Minibinder mutations against a GNAT family acetyltransferase

The target is an acetyltransferase (GNAT) family protein from Actinomycetes.

Target sequence: MLTLTRTDGYELCTDPDRIDVDRVHRWLSTEAYWARDRPYEVTARAIANSMVFGVYRPGDGIQVAFARVVTDRATVAWLSDVFVDPAERGRGLGGWLAATARDAVTELGVYRMLLATDDAHGVYAQVGFTSLAKPQNLMELMRPQPWVTPVTDKEPNRLRPLR

Starting binder: NRDFSITITDEQYQQIIRVLREARAAGLSREQIRSRLMELAERSDGPEARQAARNYVALFDRADARRQ

All structures and binding effects described here are computed predictions, and none has been measured.

1. Problem: With the starting binder as the template, what does S5N do? Solution: It is predicted to be strongly deleterious. Binder strand residue S5 only grazes target M1, yet the variant cannot be placed reliably on the target. So slight a contact does not explain the drop.

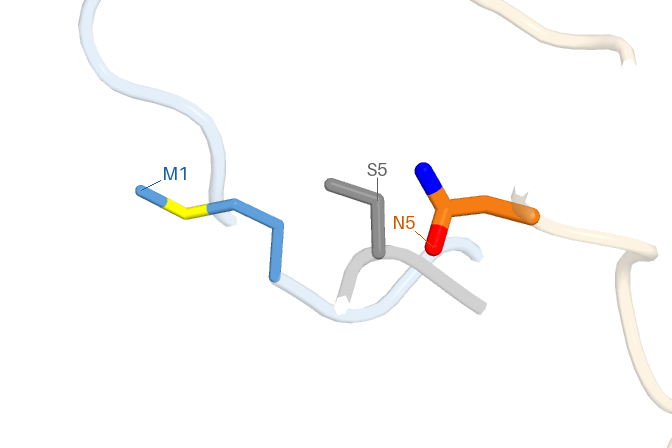
S5N near target M1, overlaid on the template's pose, with the old side chain gray, the new one orange and target residues blue. Here and below, any dashes link polar atoms that lie close in one sampled model; the text goes by what most predictions agree on, which may be fewer bonds.

2. Problem: How does R67K, in the binder's third helix, fare? Solution: It scores far below the template. R67 lies just within reach of target E107, and lysine keeps its charge, so it is unclear why a dependable binding mode is lost.

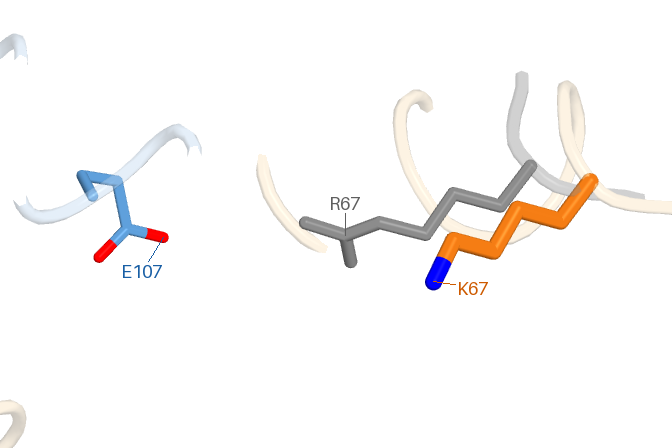
R67K near target E107, overlaid on the template's pose.

3. Problem: What follows from T7Y in the binder's strand? Solution: The mutation is predicted to be strongly deleterious. T7 rests against target T3, whereas the variant has no convincing placement. A compact, beta-branched residue may suit this site better than a bulky ring.

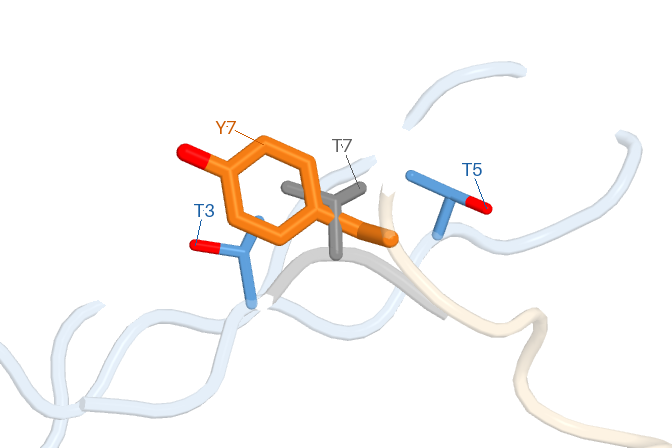
T7Y near target T3 and T5, overlaid on the template's pose.

4. Problem: What does I6V/I8V/I17Q/F60L do? Solution: It scores above the template and replaces it. The valines preserve the strand's backbone hydrogen bonds to target M1, T3 and T5, though position 6 stops packing against target L2. In the first helix, Q17 still touches target D103 and adds a hydrogen bond to target E107, which binder L60 also leans on. No mutation can be credited alone.

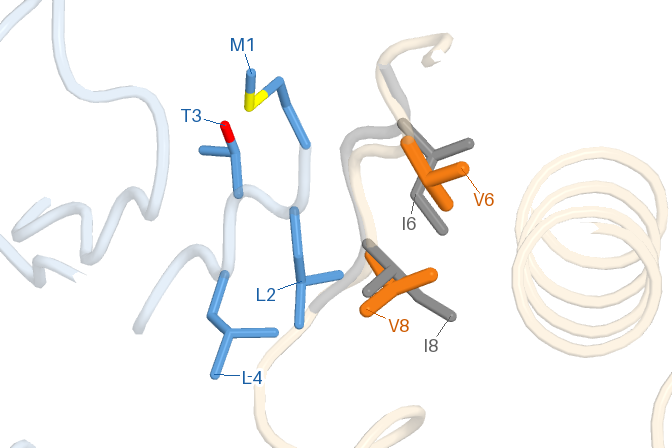
I8V and I6V beside target M1, L2, T3 and L4.

5. Problem: How does D10Q, early in the binder's first helix, compare? Solution: It is predicted to be beneficial and is carried forward. Q10 retains the backbone hydrogen bond to target T5 and both hydrogen bonding and packing with target W96, and it also reaches target R6. A longer, uncharged amide may sit more comfortably against tryptophan than a carboxylate does.

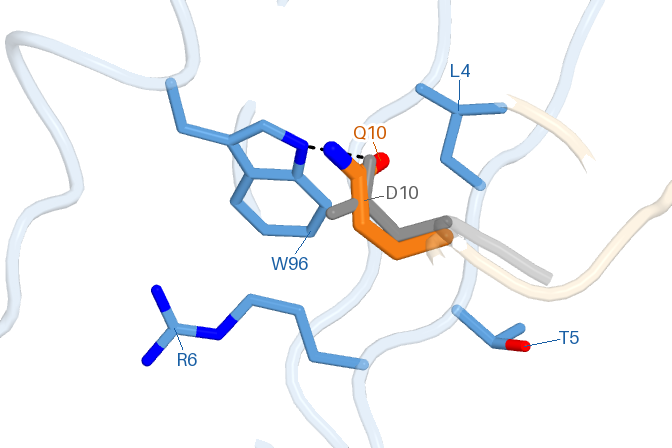
D10Q among target L4, T5, R6 and W96.

6. Problem: What happens with V6Y/Y13T/R24H/R67T? Solution: The variant scores far below the template, with no trustworthy pose. It replaces binder side chains across the interface: V6 against target L2, Y13 against target L2, L4 and D103, R24 in a salt bridge with target E107, and R67 along target E107 to G109. Any of these changes could contribute.

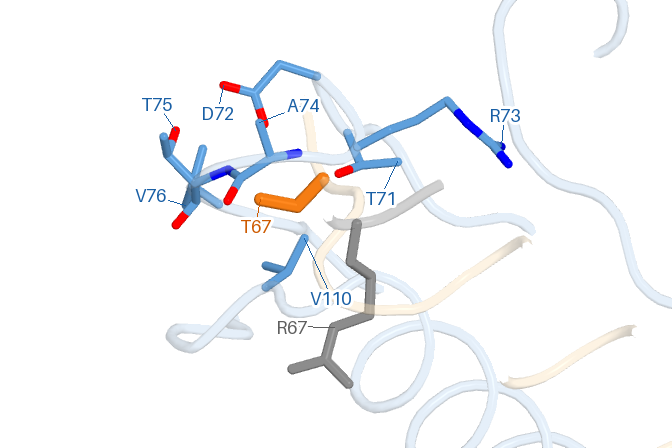
R67T overlaid on the template's pose, with target T71 to V76 and V110.

7. Problem: What is the effect of Q17A in the binder's first helix? Solution: It is predicted to be deleterious. Q17 lies against target D103, while alanine makes no lasting contact here. A longer side chain probably fits against this target helix better than a methyl group.

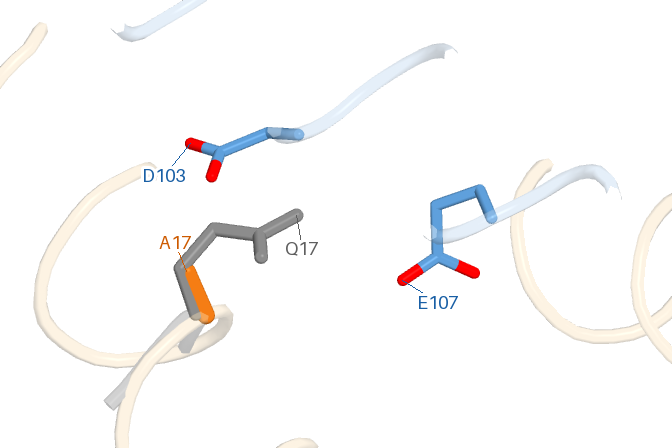
Q17A near target D103 and E107.

8. Problem: Where does F4L/R21H/R24E/L59F stand? Solution: It scores below the template. Binder L4 keeps the backbone bond to target M1, H21 removes a positive charge near target R102, and F59 settles against target M1 and L2. However, R24E turns a salt bridge with target E107 into a meeting of negative charges, a plausible but unisolated cause.

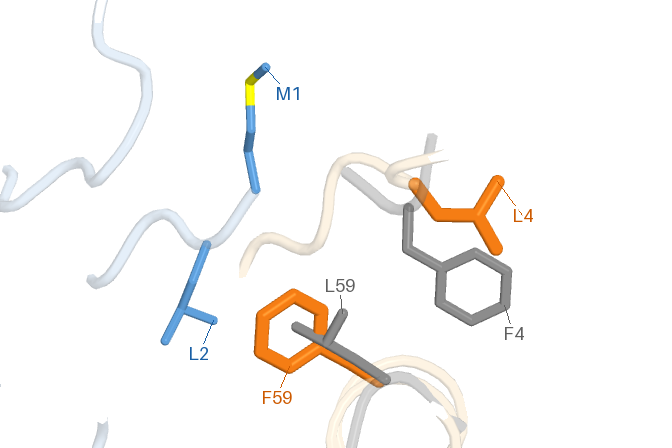
L59F and F4L beside target M1 and L2.

9. Problem: What comes of V8W/Y13W/R67S? Solution: The set is predicted to be strongly deleterious, and the binder's placement becomes uncertain. In the template, V8 pairs with the target strand, Y13 covers target L2, L4 and D103, and R67 reaches target E107 to G109. The tryptophans may crowd the space beside the paired strands.

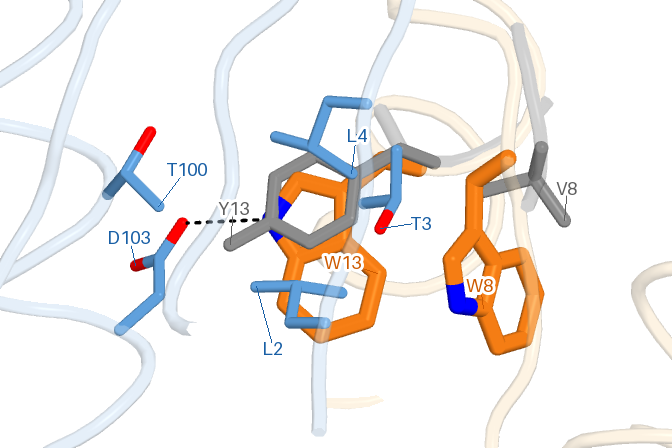
V8W and Y13W with target L2, T3, L4, T100 and D103.

10. Problem: What does R67K do on the present template? Solution: It is predicted to be neutral and is not kept. Where R67 spans target E107 to G109, lysine touches only target L108, so the wider contact seems dispensable. The contrast with trial 2 suggests that a mutation's effect depends on the rest of the binder.

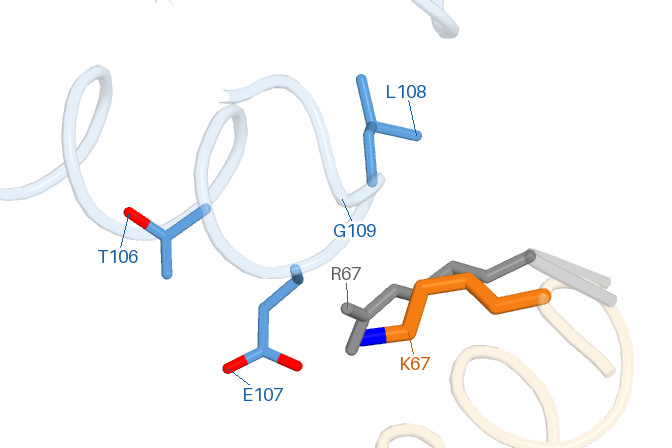
R67K beside target T106, E107, L108 and G109.

11. Problem: How does D3K/L60F/A63Q fare? Solution: It is predicted to be beneficial and becomes the template. Binder loop residue D3 has no stable partner, but K3 forms salt bridges with target D15 and D17. The restored F60 gives up packing against target E107, which position 63 still only skims. Matching the acidic patch is the likeliest source of the gain, though D3K is not tested alone.

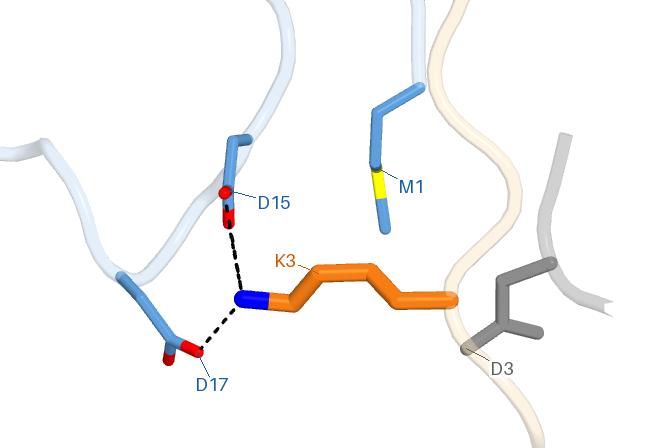
D3K with target M1, D15 and D17.

12. Problem: What results from L20V/L59Y/R67A? Solution: The variant scores about level with the template, which stays. Binder V20 maintains contact with target E107, Y59 gains packing against target M1 and L2, and position 67 makes no consistent contact before or after. The effects may be small or may cancel.

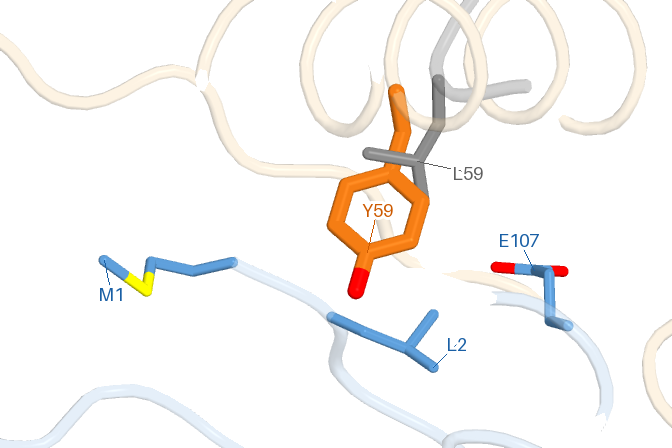
L59Y near target M1, L2 and E107.

13. Problem: What does V6T do in the binder's strand? Solution: This mutation is predicted to be deleterious. Threonine keeps the backbone bonds to target M1 and T3 but loses valine's packing against target L2, and binder K3 loses its salt bridge to target D15. The side chains are similar in shape, so the polar hydroxyl probably suits the neighboring leucine poorly.

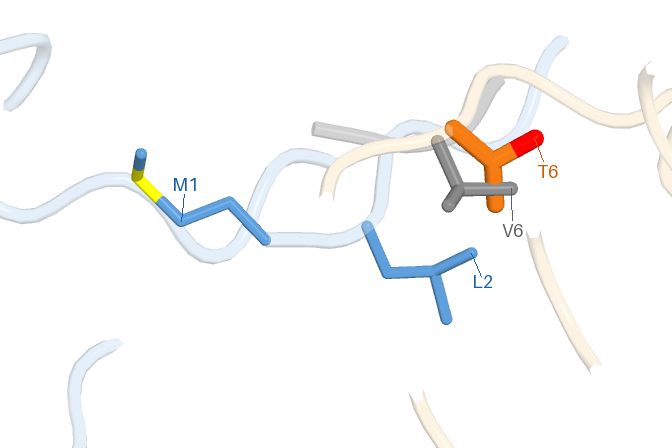
V6T beside target M1 and L2.

14. Problem: How does F4A/S5F/Q10N/R67F compare? Solution: It scores far below the template and cannot be positioned with confidence. Binder F4 and S5 lie by target M1, Q10 engages target T5 and W96, and R67 has no regular partner. The shorter asparagine might reach the tryptophan less well, but the other mutations could matter as much.

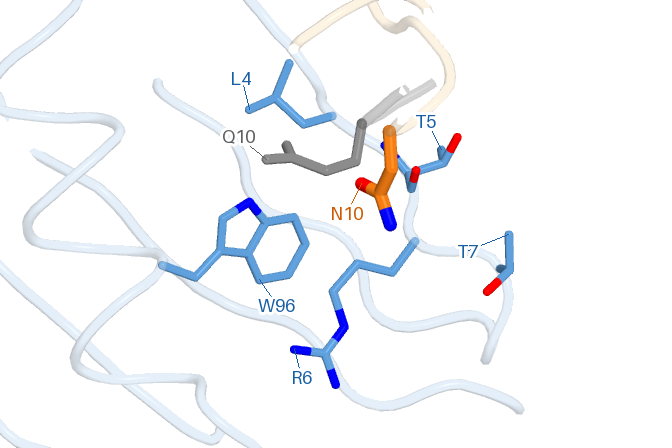
Q10N overlaid on the template's pose, with target L4 to T7 and W96.

15. Problem: What happens with F4V/Q17A/S44A? Solution: The combination is predicted to be deleterious. Binder V4 keeps the backbone bond to target M1, loop position 44 remains unengaged, and A17 this time still touches target D103. Binder Y13 loses target T100, while R21 and R24 gain polar contacts. The result agrees with trial 7, but these mixed changes identify no clear cause.

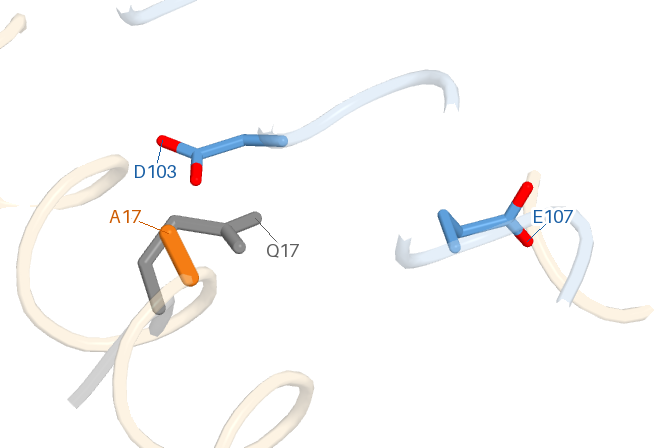
Q17A beside target D103 and E107.

16. Problem: What is the effect of S5D/V6A/Y13R/R24Q? Solution: The variant scores far below the template, and no reliable complex emerges. It shrinks binder V6 beside target L2 and puts a charge where Y13 covers target L2, L4, T100 and D103. Lost nonpolar packing is a reasonable guess, although the mutations near target M1 and T106 may contribute.

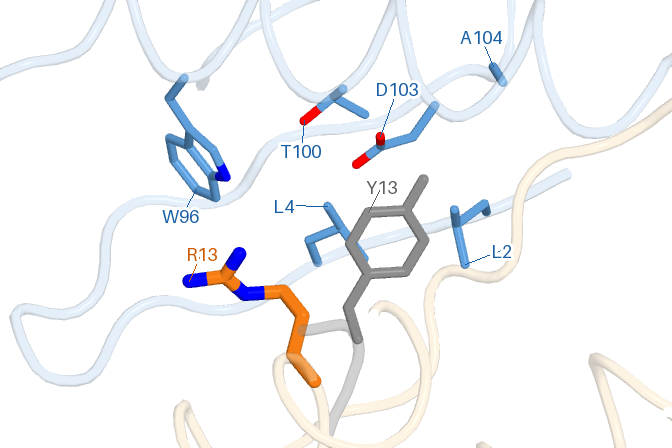
Y13R overlaid on the template's pose, with target L2, L4, W96, T100, D103 and A104.

17. Problem: Where does F4I/Y13M/L20A/Y56F stand? Solution: It is predicted to be strongly deleterious, leaving the pose unresolved. Besides altering the strand at F4, it removes the binder's Y13 ring, shortens L20 beside target E107, and deletes the Y56 hydroxyl, the likely donor of its hydrogen bond to that glutamate. Nonpolar character alone appears insufficient across these sites.

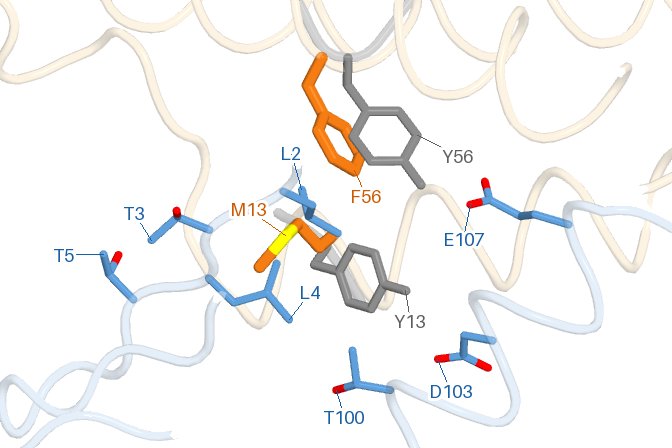
Y13M and Y56F overlaid on the template's pose, with target L2 to T5, T100, D103 and E107.

18. Problem: What does L59Y do alone, in the binder's third helix? Solution: It is predicted to be neutral and is not adopted. Tyrosine rests against target M1, which leucine only brushes, and binder Q63 gains a hydrogen bond to target E107. As in trial 12, added contact brings no evident gain.

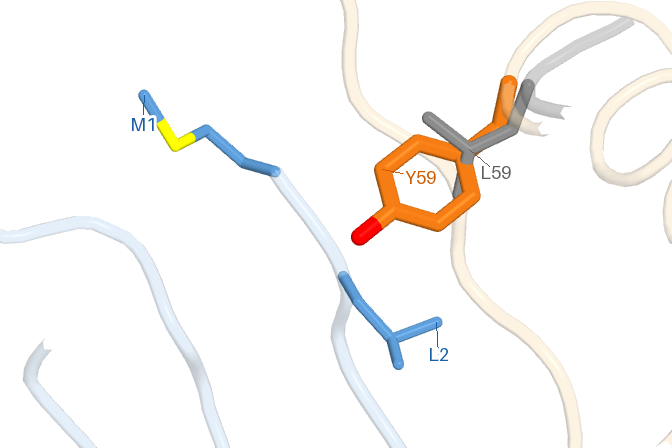
L59Y beside target M1 and L2.

The best design is the template from trial 11, which scores far above the starting binder and has a confidently predicted interface. It carries D3K/I6V/I8V/D10Q/I17Q/A63Q, with position 60 back to phenylalanine.

Final binder: NRKFSVTVTQEQYQQIQRVLREARAAGLSREQIRSRLMELAERSDGPEARQAARNYVALFDRQDARRQ

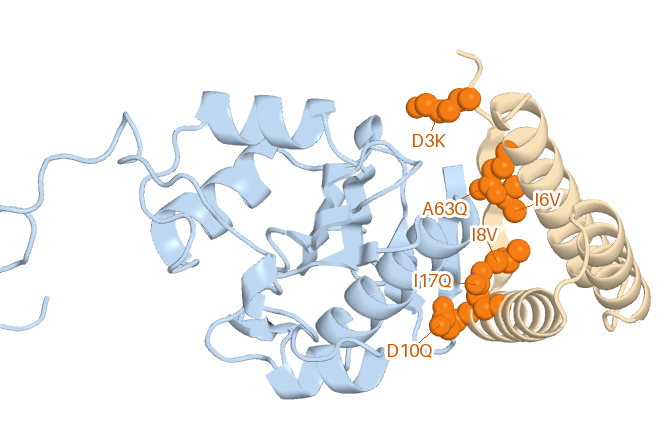
The whole final complex, with the target pale blue, the binder pale orange and side chains that differ from the start as orange spheres.

For this target, the predictions favor a binder whose backbone at positions 4, 6, 8 and 10 pairs with target M1, T3 and T5. Along that strand they favor compact, beta-branched side chains at 6 to 8, with a nonpolar one at 6 against target L2. Glutamine is preferred to aspartate at 10, beside target W96, and to alanine at 17, beside target D103. Evidence from combined mutations also supports lysine at 3 for target D15 and D17, tyrosine at 13 between the target's strand and helix, and tyrosine at 56 with an aliphatic residue at 20 around target E107. Binder positions 59 and 67 tolerate some change in the later templates. The predictions disfavor asparagine at 5, threonine at 6 and tyrosine at 7, and, less certainly, great bulk at 8, replacement of Y13 and an acidic residue at 24.